A minibinder against a MarR-type helix-turn-helix protein

The starting design was a 78-residue minibinder of three helices, set against an HTH marR-type domain-containing protein from Methanobacteriaceae.

Target sequence: MPFEDIPTAPFISIIYREHAKYINENVKQEELSFGLHPLLIIIYRNDGISQEQLAEALHLNESTITRNLKKLEDKGLIEKIKDKRKKIIKVTPKGGNIAQKVMNYDAMWDEKIKENLTDEEYDNFLKILRKISEDLI

Starting binder sequence: GLTLDQRIARAYREANRALERMARYFYDVAANGPSGGDRREASRQLYLVLWAQHNLDVLIIAIAHERGDLEILDDAFR

The two are predicted to dock like this:
């Protein structure tokens, strides 16, 4: 009754906002943040990715990517390597350890969401999210 | 002093905190109010407040992308 007639968008915003707060709280001491963590995770999962591929994957312009990659490089989490005519990006050992910790925090977030759901409800939630997301990308 | 991005993120946090208080109040009245009329009115107000929070999130995300500064989101979502 309290949420009667409320469409999907405000609820998506609540979940997004709460996840962002959760990530920021858990990664403070890892020299990472909500804004920087997607870059690190994508580089970790796609070792040798180019800046152009990163910008495309994140829907960000290249100048934004360049600025944020410098922050990761200054923290010792990634390195840029010239491979013939293009720059590729590799995660450092320090960056890899932090990326694994962040992925563990995301797994813990999923467990937090599951706490008030049945296994069937949670599985259905994921299936619906994936179906909608695939249709929209 | 605070940078422009820090001022923007602070303004977002202050606005969001106020909307969260309103949402909690209207949720409580919509669930537990003394009459059906009060509960329906609170549900309509809750609709507007949650939509306002959504639009505020859209705004801060758009500002971060336009400015190319993802740290504004770190500050906003703390």
């Amino acid at each position: 009754m309290p949420f009667e007639d409320i469409p999907t968008a405000p609820f998506i915003s609540i979940i997004y906002r709460e996840h962002a707060k959760y990530i920021n709280e858990n990664v403070k001491q890892e020299e990472l943040s909500f804004g920087l963590h997607p870059l690190l995770i994508i580089i970790y999962r796609n070792d040798g990715i180019s800046q152009e591929q990163l910008a495309e994957a994140l829907h960000l312009n290249e100048s934004t990517i360049t600025r944020n990659l410098k922050k990761l490089e200054d923290k010792g989490l990634i390195e840029k390597i010239k491979d013939k005519r293009k720059k590729i990006i590799k995660v450092t050992p320090k960056g890899g350890n932090i990326a694994q910790k962040v992925m563990n925090y995301d797994a813990m977030w999923d467990e937090k969401i599951k706490e008030n759901l049945t296994d069937e409800e949670y599985d259905n939630f994921l299936k619906i999210l994936r179906k909608i997301s695939e249709d929209l990308i | 002093g605070l940078t422009l991005d820090q001022r923007i993120a602070r303004a977002y946090r202050e606005a969001n905190r106020a909307l969260e208080r309103m949402a909690r109040y209207f949720y409580d009245v919509a669930a537990n109010g003394p009459s059906g009329g009060d509960r329906r009115e609170a549900s309509r107000q809750l609709y507007l407040v949650l939509w306002a929070q959504h639009n505020l999130d859209v705004l801060i995300i758009a500002i971060a992308h336009e400015r190319g500064d993802l740290e504004i989101l770190d500050d906003a979502f703390r």

The binder's second helix ran along the target's N-terminal segment and adjoining helix. Its L46, Y47, L50 and W51, together with Y27 and A30 from the first helix, covered a largely nonpolar stretch between target P2 and I14. Farther along, binder H54 hydrogen-bonded to target S13, and binder D57 formed a salt bridge with target R17. The third helix lay against target S33, F34, G35, N68 and K71, and F77 in the binder's tail rested among target Y16, R17, A20 and F34.

All structures and binding changes described here were computed, not measured. Each mutant was built on the best design so far, called the baseline, and compared with it.

The first mutant was Y47F, and predicted binding persisted unchanged. The binder's tyrosine had lain against target D5, I6 and P7. Phenylalanine, the same ring without the hydroxyl, kept I6 and P7 but let go of D5, which suggested that the hydroxyl added little. The starting design remained the baseline.

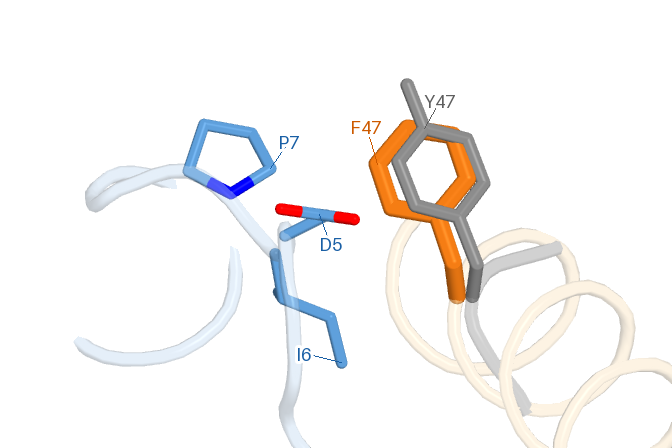
Y47F beside target D5, I6 and P7, with the old side chain in gray, the new one in orange and target residues in blue. In every panel, a dashed line is a polar contact in that particular model; only those that persist from model to model count as bonds in the text.

For H65R with F77Y, predicted affinity improved. At the end of the binder's second helix, histidine had simply rested on target L60. The longer arginine kept that contact and also hydrogen-bonded to the backbone of target L58 and H59. Y77 made the same contacts as F77, including a backbone hydrogen bond to target N24. Nearby, binder R67 and G68 gained backbone hydrogen bonds to target R67 and N68. The contacts pointed toward the arginine, but this mutant could not separate the two changes. Both were carried forward.

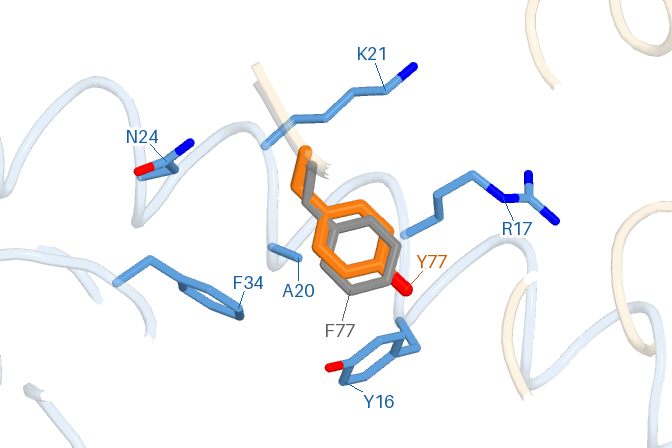
F77Y among target Y16, R17, A20, K21, N24 and F34.

With D69E, the baseline's predicted affinity was retained. In the loop before the binder's third helix, either acid formed a salt bridge with target K71. A flexible lysine can plausibly meet a carboxylate at either length, so the longer side chain offered nothing new. D69 stayed.

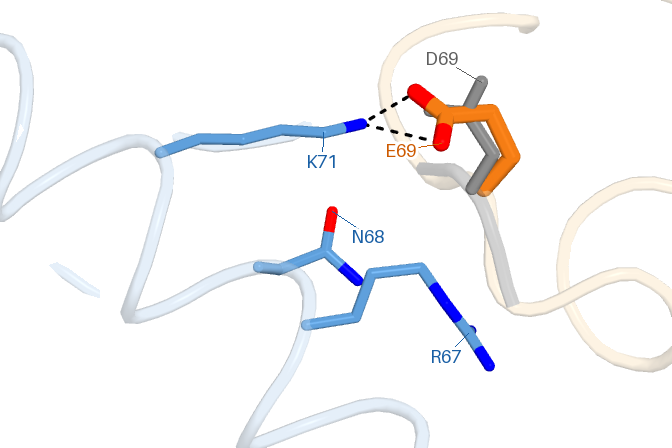
D69E with target R67, N68 and K71.

The L73F mutant was expected to bind about as well as the baseline. Leucine in the binder's third helix had packed against target F34, whereas phenylalanine only grazed Y16, N24, F34 and G35. Binder I61 also lost its contact with target Y16. The ring seemed to be tolerated without finding a snug fit, and it was not kept.

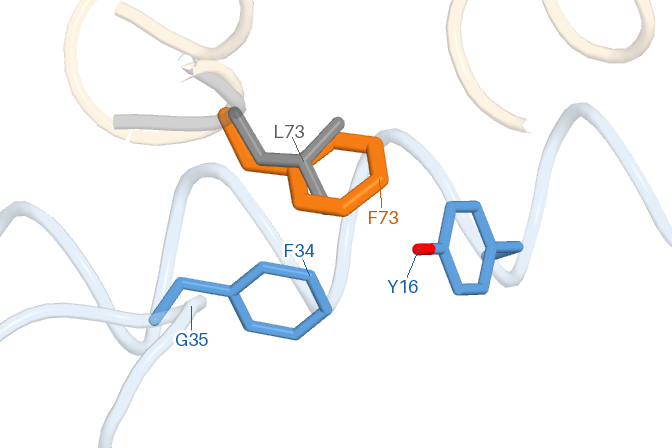
L73F near target Y16, F34 and G35.

When L70T was modeled, the complex was essentially unaffected. Leucine, early in the binder's third helix, had touched target G35, L60 and N68, while the shorter threonine reached only G35. Binder R65 lost its hold on target H59 and L60, but binder G68 and D69 found new contacts with target T64 and R67, which may have compensated. The baseline kept L70.

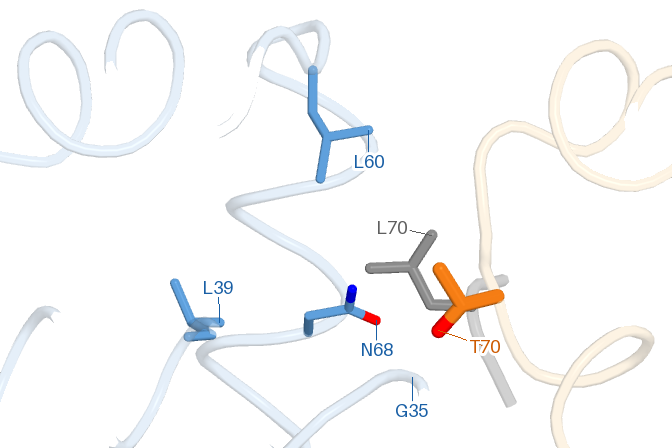
L70T with target G35, L39, L60 and N68.

Y27F with Q53K seemed to diminish predicted affinity sharply. Binder Y27 had covered target P2 and F3, and Q53 in the second helix had lain against target R17. The mutant could not be placed reliably on the target, so there were no new contacts to read. A lysine beside R17 could bring charge repulsion, but the missing hydroxyl at position 27 could not be ruled out. Both changes were dropped.

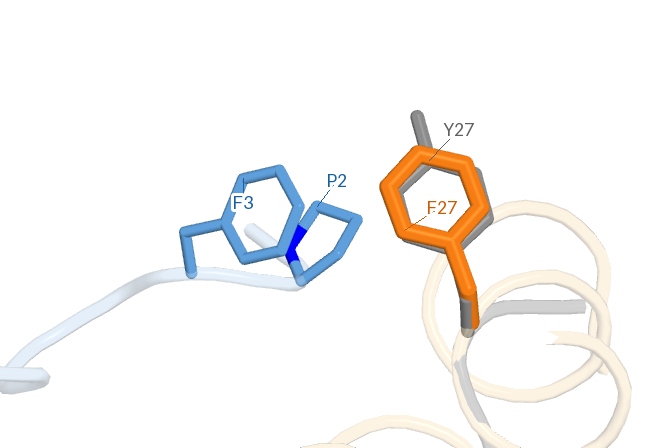
Y27F beside target P2 and F3.

Next came Y77W, and predicted binding deteriorated. Tryptophan touched the same target residues as tyrosine, namely Y16, R17, A20 and F34, and kept the backbone bond to N24. The losses lay elsewhere: binder I61 left target Y16, binder L70 left target L60, and binder G68 lost its bond to target N68. Perhaps the larger ring fitted only by nudging its neighbors away. Y77 stayed.

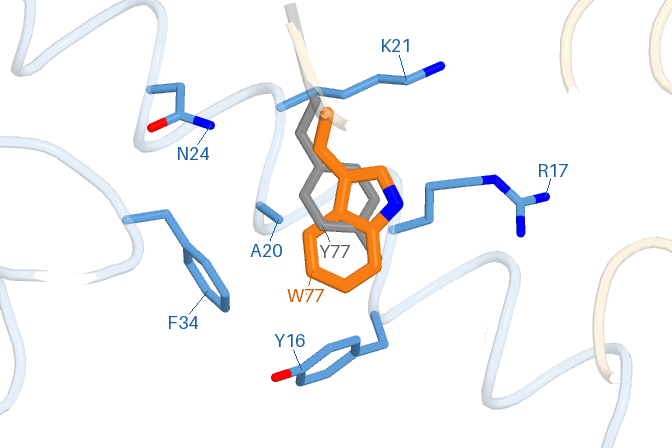
Y77W among target Y16, R17, A20, K21, N24 and F34.

For Y77L, predicted affinity was compromised. No dependable bound structure emerged, so the reason had to be inferred. Leucine is hydrophobic but lacks the broad, flat face that tyrosine had set among target Y16, R17, A20 and F34. Taken with the tryptophan result, this suggested a site suited to a single aromatic ring. The change was discarded.

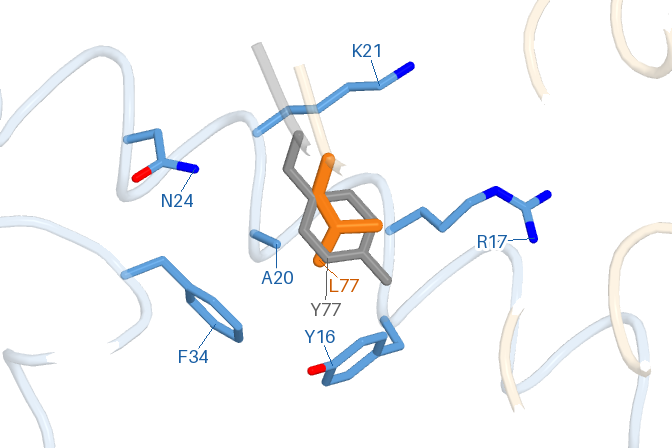
Y77L with target Y16, R17, A20, K21, N24 and F34.

With L50V and Y77P together, predicted affinity fell below the baseline's. In the binder's second helix, leucine had reached target F3, I6 and I14, whereas valine touched P10 and I14. Proline gave up all of the tyrosine's contacts and merely brushed target K28. Losing the ring fitted the earlier results at position 77, though the smaller residue at 50 may also have contributed. Neither was kept.

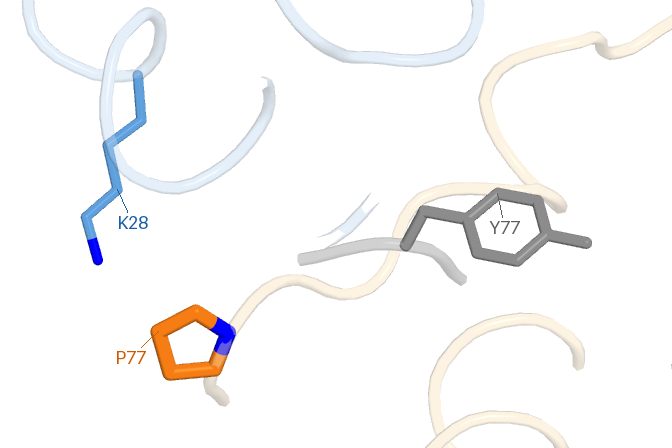
Y77P and target K28, with the old binder laid onto the new pose.

The D74S mutant was expected to bind more tightly than the baseline. Aspartate in the binder's third helix had rested on target S33 and hydrogen-bonded to the backbone of F34 and G35. Serine kept the G35 bond, gave up the one to F34 and bonded to S33, while the residue's own backbone still held target N24. Burying a carboxylate costs it favorable contact with water, so a small neutral hydroxyl may have suited this spot better. The gain came even though binder E71 lost its salt bridge to target K71. This mutant became the baseline.

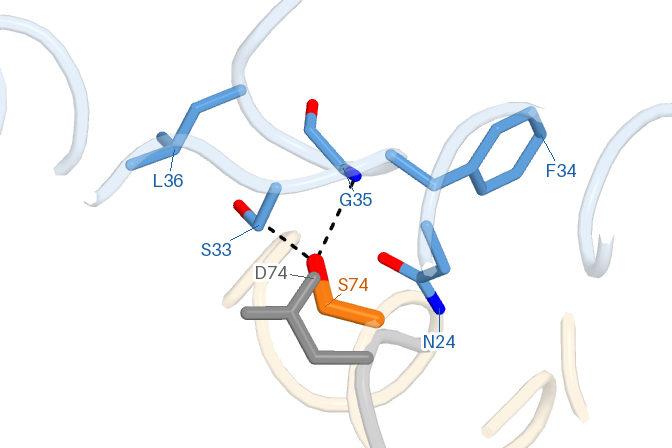
D74S beside target N24, S33, F34, G35 and L36.

When F26Y, L48E and R78Q were modeled together, the complex was stabilized. Binder positions 26 and 48, in the first and second helices, had no lasting contact with the target before or after. At the binder's C-terminus, arginine had grazed target N24, and glutamine grazed K21 and N24. These contacts did not explain the gain. All three changes were carried forward, with none singled out.

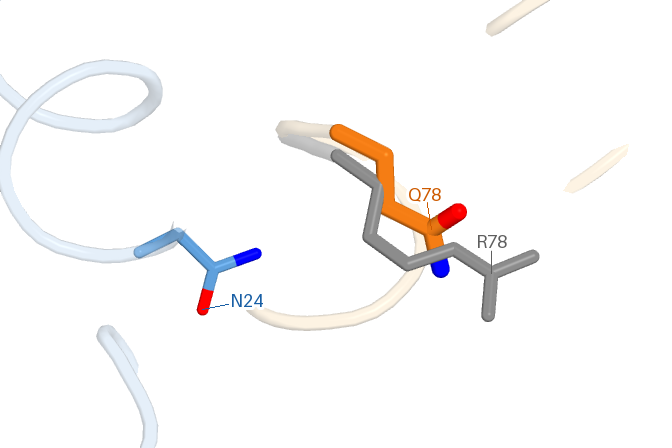
R78Q near target N24.

N16D with Y77F seemed to leave predicted affinity intact. Asparagine in the binder's first helix had only skimmed target R17 and K21. Aspartate formed salt bridges with both, but binder E20 lost its own bridge to K21. F77 reproduced the tyrosine's contacts, consistent with the ring mattering more than its hydroxyl. The baseline stood.

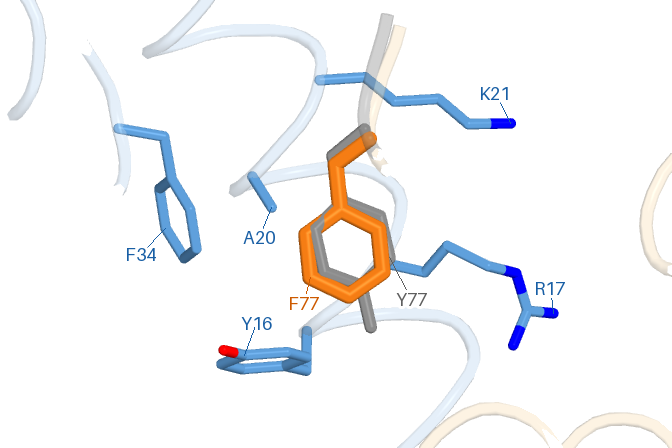
Y77F among target Y16, R17, A20, K21 and F34.

The next mutant combined E20R, I61T and L70Q, and predicted binding deteriorated greatly. In the binder's first helix, E20R replaced a salt bridge to target K21 with like charges close together. T61 no longer packed on target Y16, and Q70 kept target G35 but lost L60 and N68. Binder R65 also came away from target H59 and L60. Earlier mutants had shed similar contacts without penalty, so the new repulsion or the accumulated losses may have been responsible. All three changes were dropped.

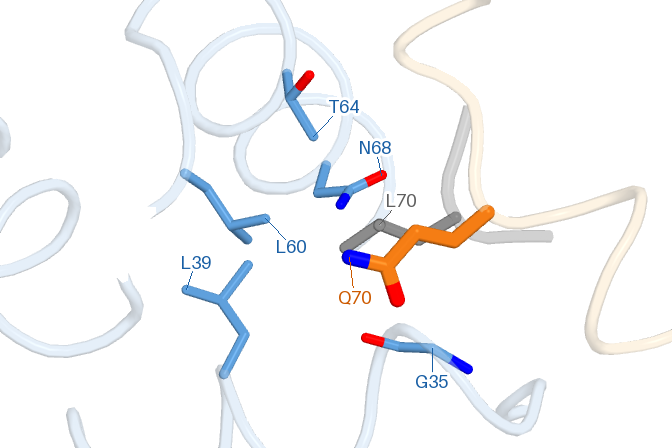
L70Q with target G35, L39, L60, T64 and N68.

For N16D alone, predicted affinity was unaltered. The binder's aspartate again bridged to target R17 and K21. Salt bridges at a protein surface often gain little over the same charges in water, which may explain the result. Since N16D made no difference with or without Y77F, the hydroxyl at 77 looked dispensable, and H65R became the likelier source of the gain it had shared with F77Y. N16 stayed.

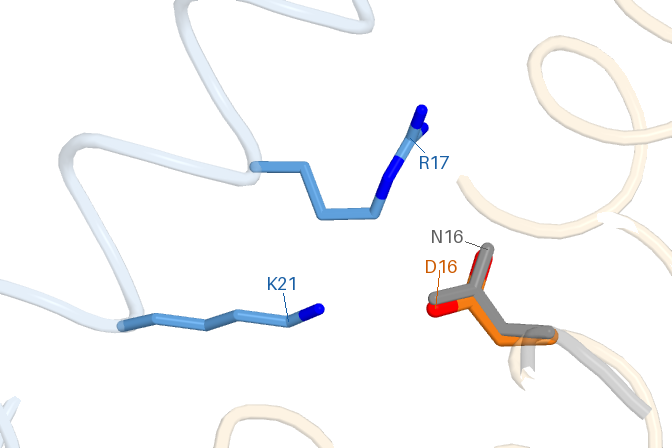
N16D beside target R17 and K21.

With Y47W, L70V and Y77F, predicted affinity dropped far below the baseline's. Binder W47 packed on target I6 and P7 and hydrogen-bonded to the backbone of D5, and F77 kept the usual contacts. V70 reached only target G35, while binder R65, R67 and G68 lost contacts with target L60, R67 and N68. Loosening of that region was a possible cause, but the similarly sized T70 had been tolerated in an earlier baseline, and the bulky W47 was never tried alone. None of these changes was kept.

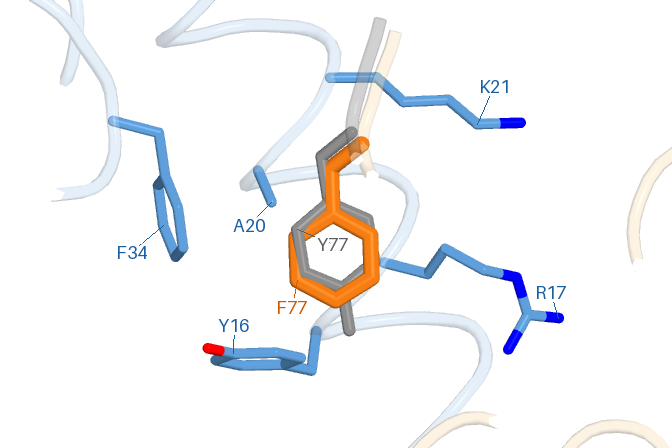
Y77F with target Y16, R17, A20, K21 and F34.

The mutant carrying L50M and L70M was expected to match the baseline in binding. Binder M50 kept target F3 and I6 and extended to P10 and F11. M70 preserved leucine's contacts with target G35, L60 and N68, including the backbone bond to N68. Flexible, nonpolar methionine appeared to stand in for leucine at both sites, although the added reach brought no benefit. The leucines stayed.

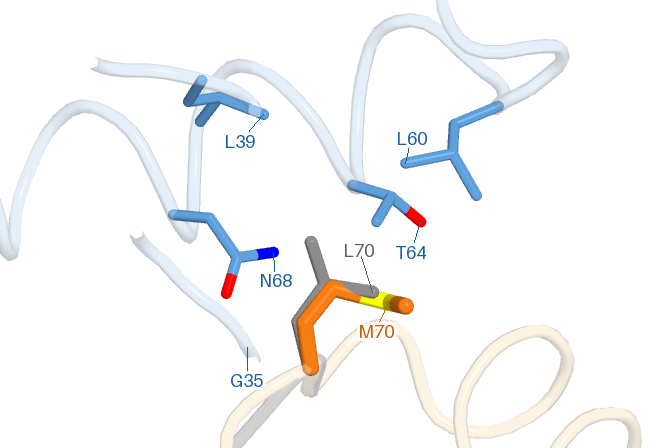
L70M with target G35, L39, L60, T64 and N68.

When H54F and L73A were modeled, the complex was destabilized. Binder F54 still lay on target A9 and S13 but could not make histidine's hydrogen bond to S13. A73 no longer reached target F34, and binder Y77 lost its backbone bond to target N24. New polar contacts elsewhere, including one from binder D57 to target S13, evidently did not make up the difference. Either change could have been responsible, and both were discarded.

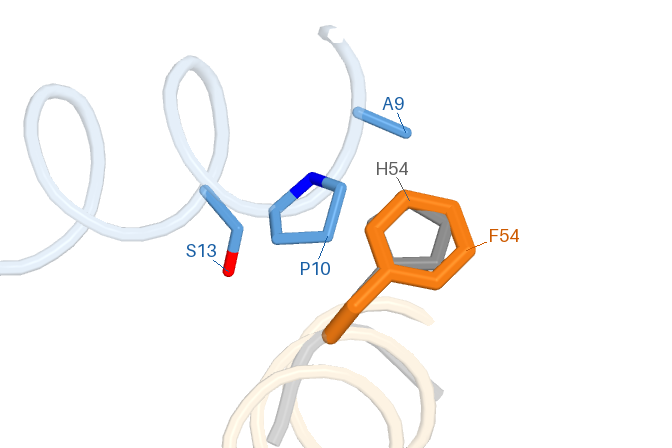
H54F beside target A9, P10 and S13.

A18R seemed to enhance predicted affinity. Neither alanine nor arginine at this position in the binder's first helix made a persistent contact with the target, so the contacts gave no explanation. An indirect effect on the binder's fold or charge was possible. The change was kept.

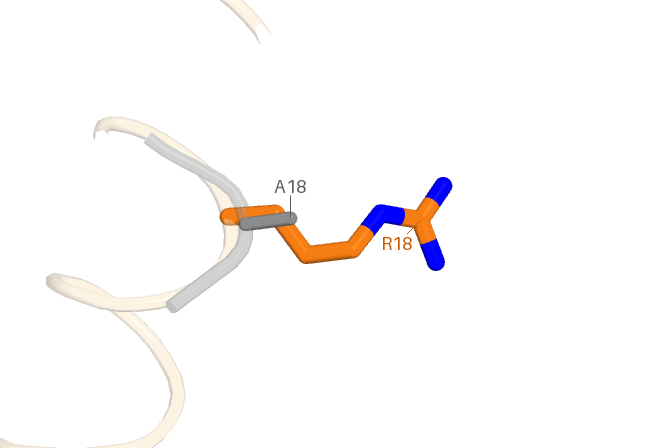
A18R, with no target residue close enough to be drawn.

That mutant was the best design overall. It carried A18R, F26Y, L48E, H65R, D74S, F77Y and R78Q, had a confidently modeled interface, and was predicted to bind far better than the starting design.

Final binder sequence: GLTLDQRIARAYREANRRLERMARYYYDVAANGPSGGDRREASRQLYEVLWAQHNLDVLIIAIARERGDLEILSDAYQ

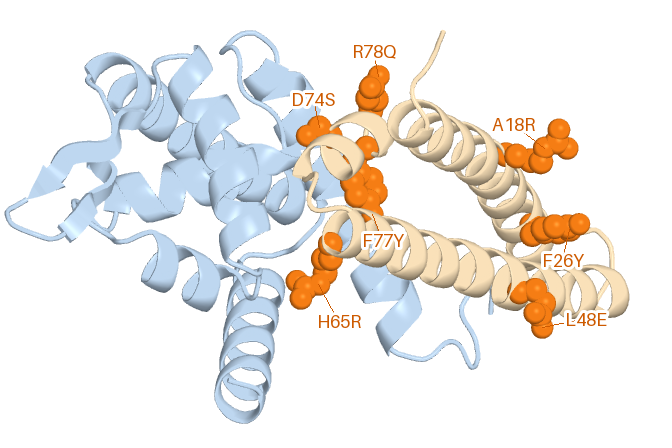
The whole final complex, with the target in pale blue, the binder in pale orange and the side chains that differ from the start as orange spheres.

Against this target, the predictions favor covering the stretch from target P2 to I14 with nonpolar and aromatic side chains, as binder Y27, A30, L46, Y47, L50 and W51 did. Phenylalanine also served at 47, and methionine at 50. Beside that patch, the best design kept binder H54 bonded to target S13, D57 paired with target R17, and I61 on target Y16, though none was varied alone. At the other end, the predictions favor arginine at binder 65, reaching the backbone around target H59, leucine or methionine at 70, and an acid at 69 facing target K71. The clearest preferences were serine over aspartate at binder 74, against target S33 and G35, and tyrosine or phenylalanine at 77, among target Y16, R17, A20 and F34.

The predictions disfavor tryptophan or leucine at binder 77. Less certainly, because these changes came in groups, they argue against proline there, against positive charge at binder 20 or 53 near target K21 and R17, and against stripping several packing or hydrogen-bonding side chains at once. Extra salt bridges to target R17 and K21 earned no predicted gain, so shape and well-placed hydrogen bonds appear to be better guides than added charge pairs.